The target was an SPW repeat-containing integral membrane domain-containing protein from Hymenobacteraceae, possibly a single domain of it.

Target sequence: MEKPISRQLHGVADLSYIPMVLALPKLAGFEDEKNAVMMTRVLAGNVLTVGLFTRAEWGVFKKIPFKTHLILDIAAGVLAASAPWLLGFSKNKAARNAFLAIGAVEISAGLLSQPEEMPKYRD

Starting nanobody (VHH): EVQLVESGGGLVQPGGSLTLSCAASGFTSPIFFMAWYRQAPGKKRELVAYIFLGGIQNYMKSVKGRFTISRDNAKNSVYLQMNSLRAEDTAVYYCAAVALYDPNQYWGQGTLVTVSS

Predicted complex (target, then binder):
Amino acid sequence: MEKPISRQLHGVADLSYIPMVLALPKLAGFEDEKNAVMMTRVLAGNVLTVGLFTRAEWGVFKKIPFKTHLILDIAAGVLAASAPWLLGFSKNKAARNAFLAIGAVEISAGLLSQPEEMPKYRD
Amino acid sequence: EVQLVESGGGLVQPGGSLTLSCAASGFTSPIFFMAWYRQAPGKKRELVAYIFLGGIQNYMKSVKGRFTISRDNAKNSVYLQMNSLRAEDTAVYYCAAVALYDPNQYWGQGTLVTVSS
Repeated sequence: MEKPISRQLHGVADLSYIPMVLALPKLAGFEDEKNAVMMTRVLAGNVLTVGLFTRAEWGVFKKIPFKTHLILDIAAGVLAASAPWLLGFSKNKAARNAFLAIGAVEISAGLLSQPEEMPKYRD
Repeated sequence: EVQLVESGGGLVQPGGSLTLSCAASGFTSPIFFMAWYRQAPGKKRELVAYIFLGGIQNYMKSVKGRFTISRDNAKNSVYLQMNSLRAEDTAVYYCAAVALYDPNQYWGQGTLVTVSS
């Protein structure tokens, strides 16, 4: 069974995730929830930073294997889904729903992406 | 080309009902987030309701119990069923969408809802 997301499509997904998650406080109506807003910035920064260091078409420093990048995406997705309870905003339905949704997206991206490294880095 | 086209607005008496529709076209990836906003004259635009791809939804306090948001993923459409309409619901209603793998936020041109005797 072939996973549906190529490494290249995953890069588009990461680059699209950054502006989306930064816009969610306004789009989903939780601008007043300070911890949730801070967490959107942390998640965006994490995706940007990990991407810059990943051995992929969009990476700059190319230090982290793409397979490791996918594991980090899953971990970050679990963190995002848990954040409403960890950071005390679970009673804010608008923010909680948004974090559950973006967590699911991030976990799915990690699980459904083909783990193949760029040809340059294959054994 | 991505387009969002709202329809279903009009004049209705207090207590009446309307269904707004928003048809999305030109998207090449699944629409992750769809929402309705409204703007009354002289007021700031406000979120009315949203729905994520998985069905998770939320409503502003003043419309909860009266309005229902739904989506048809096969048609890339979102709907807003508005019941028990009040004069304060009078506004231009806008549809917005964000798709997976697309950094842009898309907006429709709006549909006017007038609640008046």

Residues are numbered sequentially along each chain, not by an antibody scheme. Every structure and binding effect described here was computed rather than measured.

The site was mostly helical and hydrophobic. One stretch of the target supplied L9, A13, S16, M20, L27 and A28, and another ran from K93 through A94, N97, A98 and A101 to V105. The nanobody's CDR3 lay mainly along the first stretch and its CDR2 along the second, while F32 in CDR1 spanned both. Framework residues Y37 and L47 met target L27 and A28, respectively. Each variant was compared with its parent, the best design up to that point.

## Variant 1: D102L

In CDR3, D102 made a hydrogen bond through its backbone to target S16. With leucine there, the nanobody was predicted to bind more tightly, and this variant became the parent. L102 only grazed S16, and neighboring P103 lost its packing against that serine, so the contacts did not explain the gain.

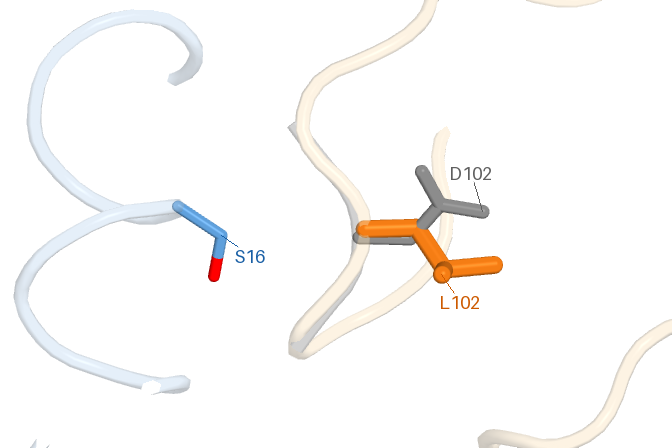
D102L beside target S16, with the old side chain in gray, the new one in orange and the target in blue. These views use one predicted model apiece and draw its polar contacts as dashes; a bond that most other predictions lack is treated as absent in the text.

## Variant 2: P103I

The parent's P103 made only glancing contact with target S16 and P19. Isoleucine was disfavored by the calculation, and the proline stayed. No reliable bound arrangement emerged. Because proline restricts the backbone, it may have mattered more for shaping CDR3 than for touching the target.

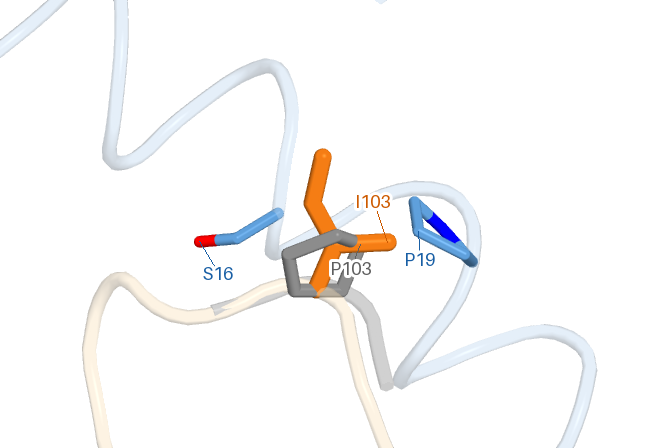
P103I with target S16 and P19.

## Variant 3: F52M

F52 in CDR2 rested against target L24, N97, A98 and A101. The methionine variant was predicted to bind far more weakly and was set aside. It could not be placed with confidence. Methionine is hydrophobic but flexible, and probably could not cover the alanine-rich surface as a flat, rigid ring did.

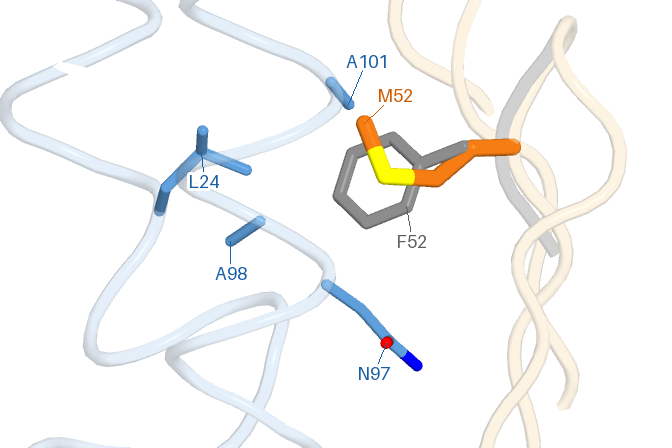
F52M overlaid on the parent's pose, with target L24, N97, A98 and A101.

## Variant 4: I56T/Y101I/L102I

Binder I56 lay against target N97, and L102 brushed target S16. Y101 covered target L9 and A13 while its backbone hydrogen-bonded to S16. Together the changes were expected to hurt badly, so the parent was retained. The binding geometry was uncertain. Adjacent beta-branched residues may have strained CDR3, but that could not be separated from losing the tyrosine ring or making position 56 more polar.

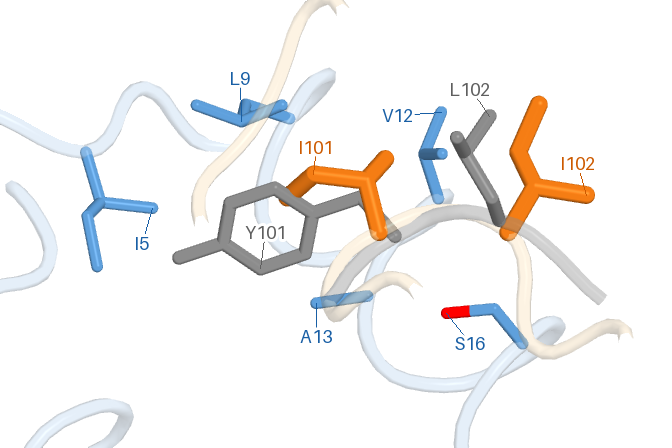
Y101I/L102I overlaid on the parent's pose, near target L9, A13 and S16.

## Variant 5: N58A

N58 in CDR2 leaned on target K93. Trimming it to alanine was strongly disfavored, and the change was dropped. The calculation gave no dependable complex. A methyl group may have been too short to reach K93, or the asparagine amide may have helped organize CDR2.

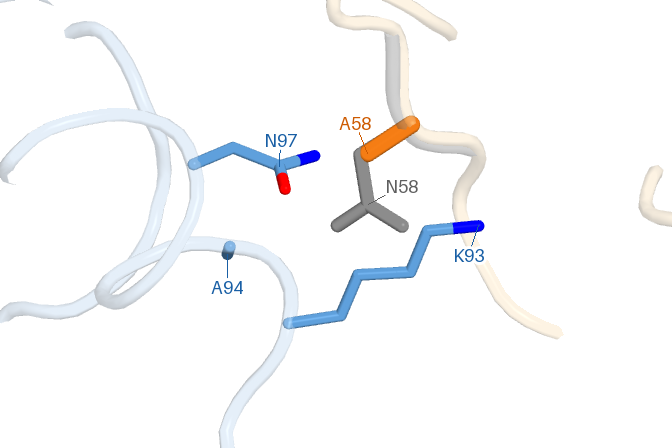
N58A on the parent's pose, with target K93, A94 and N97.

## Variant 6: N58Q

This change lengthened the same side chain beside target K93 by one carbon while keeping its amide. The variant was predicted to bind much worse, and N58 remained. Its contacts could not be read reliably. An amide alone was evidently insufficient, which suggested that asparagine's particular reach and geometry mattered.

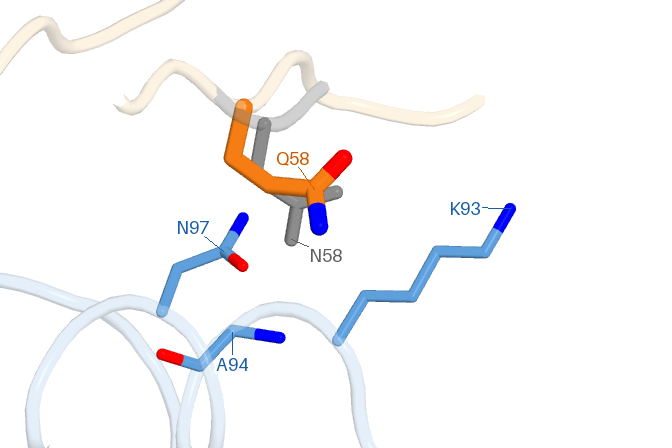
N58Q beside target K93, A94 and N97.

## Variant 7: F52I

Isoleucine replaced the ring that contacted target L24, N97, A98 and A101. Predicted binding was far weaker, leaving the parent in place. No convincing pose was found. As with methionine, hydrophobic character did not suffice, perhaps because a short, branched side chain could not span the same surface.

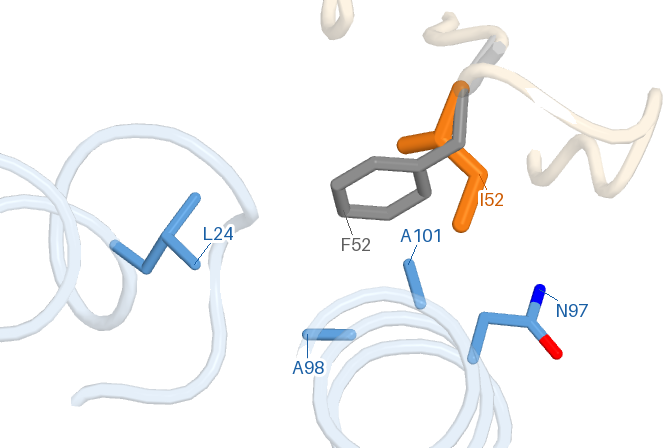
F52I superimposed on the parent's pose, among target L24, N97, A98 and A101.

## Variant 8: Y50W/F52L/Q105V

Binder Y50 sat against target A28, A94 and N97 and hydrogen-bonded to the A94 backbone. F52 covered the adjoining patch around target A98, and binder Q105 touched target L27. The calculation heavily disfavored the combination, which was not kept. Its placement was unresolved. Tryptophan's bulk, the missing tyrosine hydroxyl or either smaller side chain could have contributed.

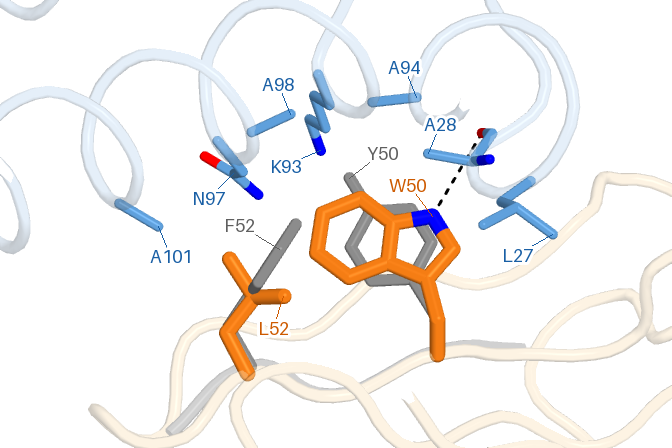
Y50W/F52L near target A28, A94, N97, A98 and A101.

## Variant 9: Q57D

Q57 in CDR2 used its backbone to hydrogen-bond to target N97. Aspartate was expected to hurt severely and was not adopted. There was no trustworthy structure to inspect. Since the original bond did not involve the side chain, the cost may have been indirect, with a short, charged group altering the local backbone conformation.

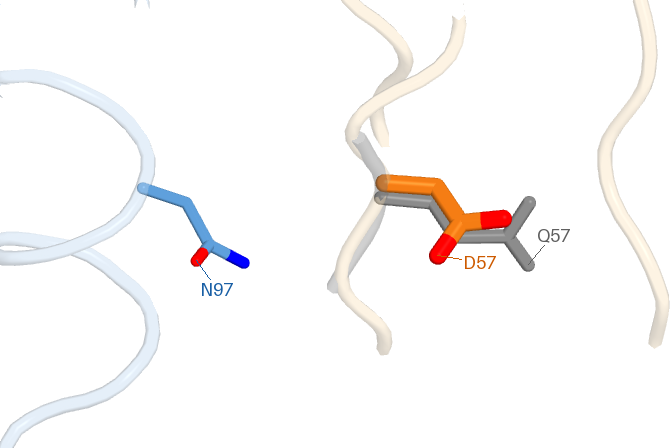
Q57D next to target N97.

## Variant 10: F52Q

Here a polar amide replaced the binder ring lying over target L24, N97, A98 and A101. This variant was predicted to bind much more weakly, and F52 was retained. Its pose remained in doubt. Glutamine probably lost the ring's fit while also bringing polar atoms onto a largely nonpolar patch.

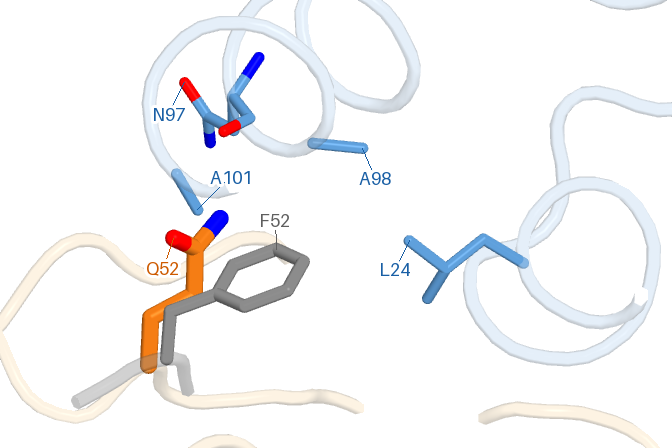
F52Q overlaid on the parent's pose, with target L24, N97, A98 and A101.

## Variant 11: Y50D

Binder Y50 bridged target A28, A94 and N97, with a hydrogen bond to the A94 backbone. Aspartate was sharply disfavored and went no further. No new contacts could be assigned. The shorter side chain probably could not reach that backbone, and burying a charge between alanines would be costly.

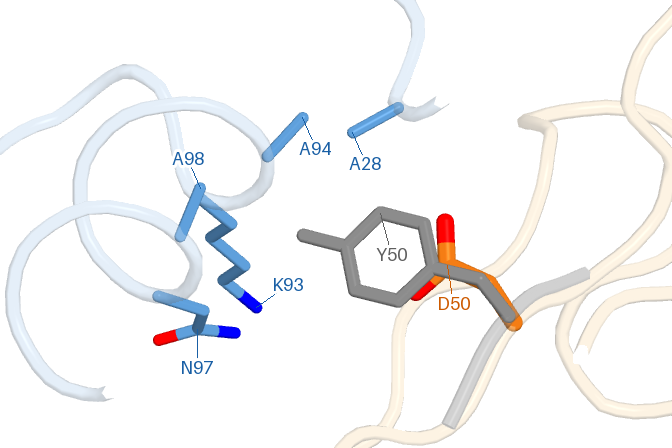
Y50D with target A28, K93, A94, N97 and A98.

## Variant 12: N58V/V98L/Y101L

In the parent, N58 touched target K93 and V98 touched target M20. Y101 met target L9 and A13, with a backbone hydrogen bond to S16. The triple variant was predicted to bind far worse and was discarded. It had no well-defined bound position. The earlier results at position 58 made N58V a plausible cause, but none of these changes was isolated.

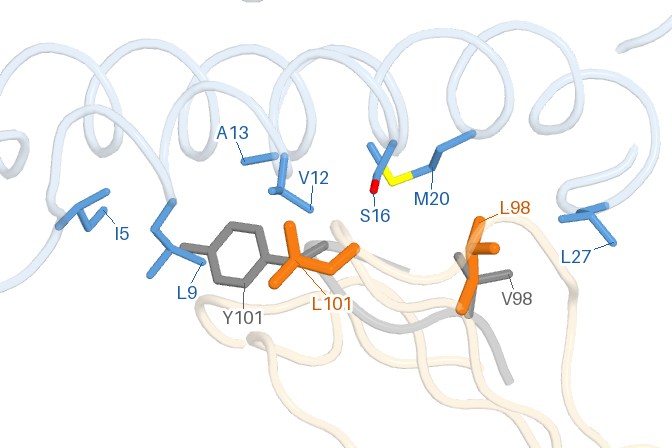
V98L/Y101L near target L9, A13, S16, M20 and L27.

## Variant 13: F33L/N58A/Y101L

F33 in CDR1 lay on target L27 and A28, N58 on target K93, and Y101 along target L9, A13 and S16. Changing all three was expected to hurt greatly, so the parent stood. The complex could not be modelled reliably. N58A had been very damaging alone and might account for the result, leaving the cost of removing either ring unknown.

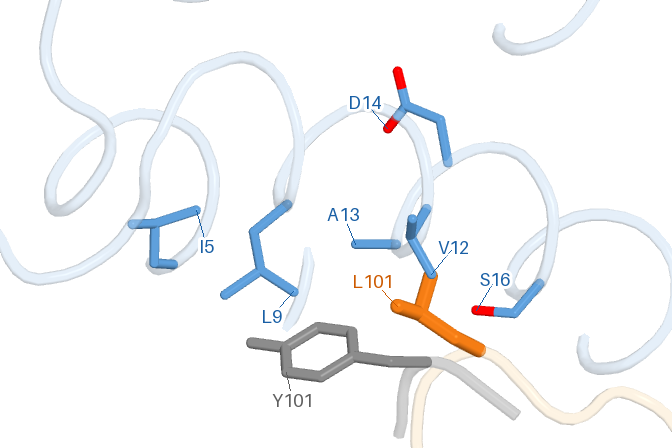
Y101L on the parent's pose, near target L9, V12, A13 and S16.

## Variant 14: F52L

Leucine was now tried alone in place of the phenylalanine facing target L24, N97, A98 and A101. The calculation strongly disfavored it, and it was not carried forward. Again the pose was indeterminate. With methionine, isoleucine, glutamine and leucine all faring poorly, the likeliest reading was that this patch suited a broad, flat aromatic side chain.

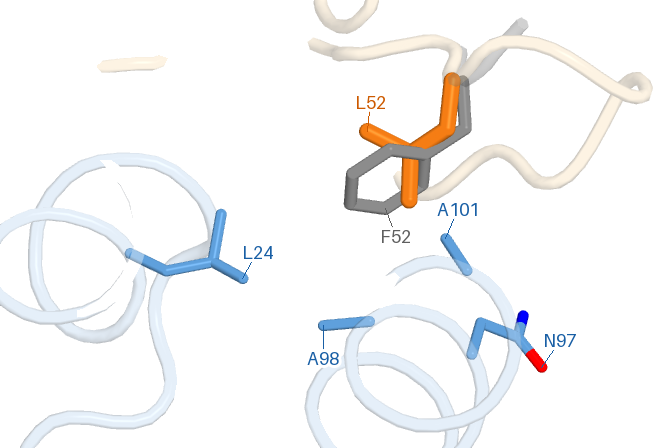
F52L among target L24, N97, A98 and A101.

## Variant 15: Y50L

This change removed the tyrosine that touched target A28, A94 and N97 and bonded to the A94 backbone. Much weaker binding was predicted, and Y50 stayed. No credible interface emerged. Leucine carries no charge yet fared poorly like aspartate, which pointed to the loss of tyrosine's ring, its hydroxyl or both.

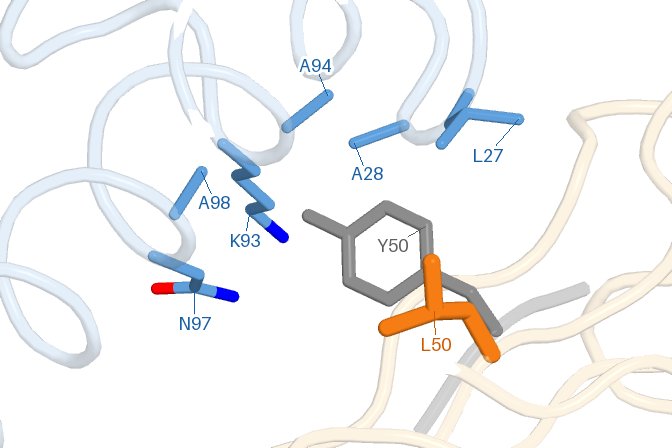
Y50L near target L27, A28, A94 and N97.

## Variant 16: Y50L/Q57V/P103S

Binder Y50 and Q57 hydrogen-bonded to target A94 and N97, respectively, while P103 skimmed target S16 and P19. The variant was predicted to bind worse and did not replace the parent.

L50 kept contact only with target A28, V57 scarcely reached N97, and S103 had no consistent partner. Binder F33 shifted from target A28 to L24, which F52 no longer touched. N58 traded its packing against target K93 for a hydrogen bond to N97, and the L102 backbone gained one to target S16. This rearrangement may explain why the penalty was milder than for Y50L alone, though neither accompanying change could be singled out.

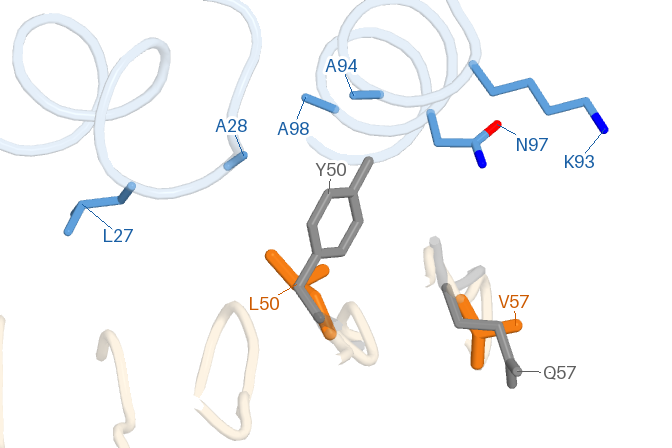
Y50L/Q57V with target A28, K93, A94 and N97.

## Variant 17: Q57H/V98L/L102D

The parent's Q57 backbone bonded to target N97, V98 rested on target M20, and L102 lightly touched target S16. This variant was predicted to bind far more tightly, and all three changes were kept.

H57 preserved the backbone bond to N97, and L98 packed against target L27 instead of M20. Restoring D102 brought back its backbone bond to S16, and P103 settled against that serine again. Binder K64 also no longer sat close to target K93. Leucine's longer reach and reduced repulsion between the lysines may both have helped, but the individual changes were not separated.

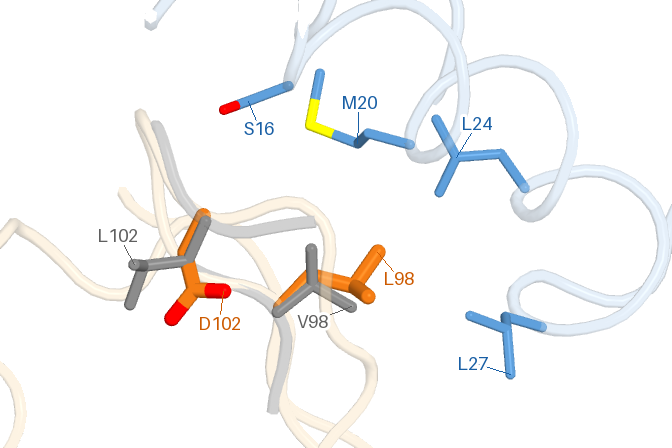
V98L/L102D with target S16, M20, L24 and L27.

## The best design and what the target wants

Variant 17 ranked best overall. It was predicted to bind far better than the start, with moderate confidence in its modelled interface. Because position 102 had returned to aspartate, that gain belonged jointly to Q57H/V98L.

Final sequence: EVQLVESGGGLVQPGGSLTLSCAASGFTSPIFFMAWYRQAPGKKRELVAYIFLGGIHNYMKSVKGRFTISRDNAKNSVYLQMNSLRAEDTAVYYCAALALYDPNQYWGQGTLVTVSS

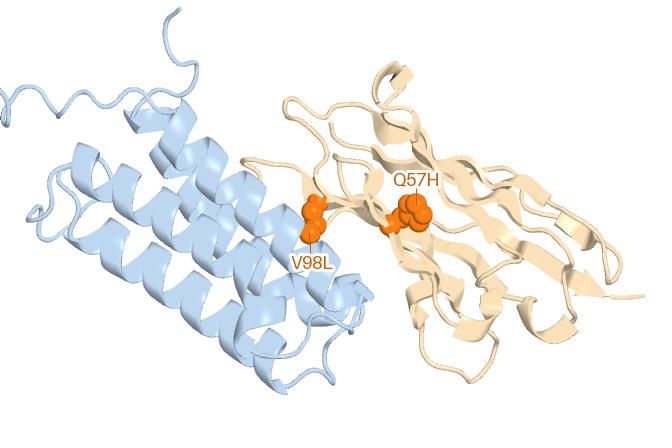
The final complex, with the target in pale blue, the binder in pale orange and the side chains that differ from the start as orange spheres.

The predictions favored aromatic CDR2 residues against the target's alanine-rich surface: tyrosine at binder position 50, reaching the A94 backbone, and phenylalanine at 52, covering L24, N97, A98 and A101. They also favored asparagine at 58, beside target K93 and A94, over both alanine and glutamine. Position 57 held target N97 through its backbone with either glutamine or histidine.

In CDR3, the favored design placed leucine at 98 against target L27, tyrosine at 101 over target L9 and A13, and proline at 103 against target S16. The backbones of 101 and 102 hydrogen-bonded to that serine. The preferred side chain at 102 remained open, since leucine was favored in the starting background and aspartate appeared in the best design. Binder F32, F33, Y37, L47, I56, L100 and Q105 completed the interface but, like Y101, were never changed alone.

The calculations argued against nonaromatic residues at 50 or 52, resizing N58, aspartate at 57 and isoleucine at 103. Although the site was largely hydrophobic, they favored side chains of a particular shape over hydrophobicity alone.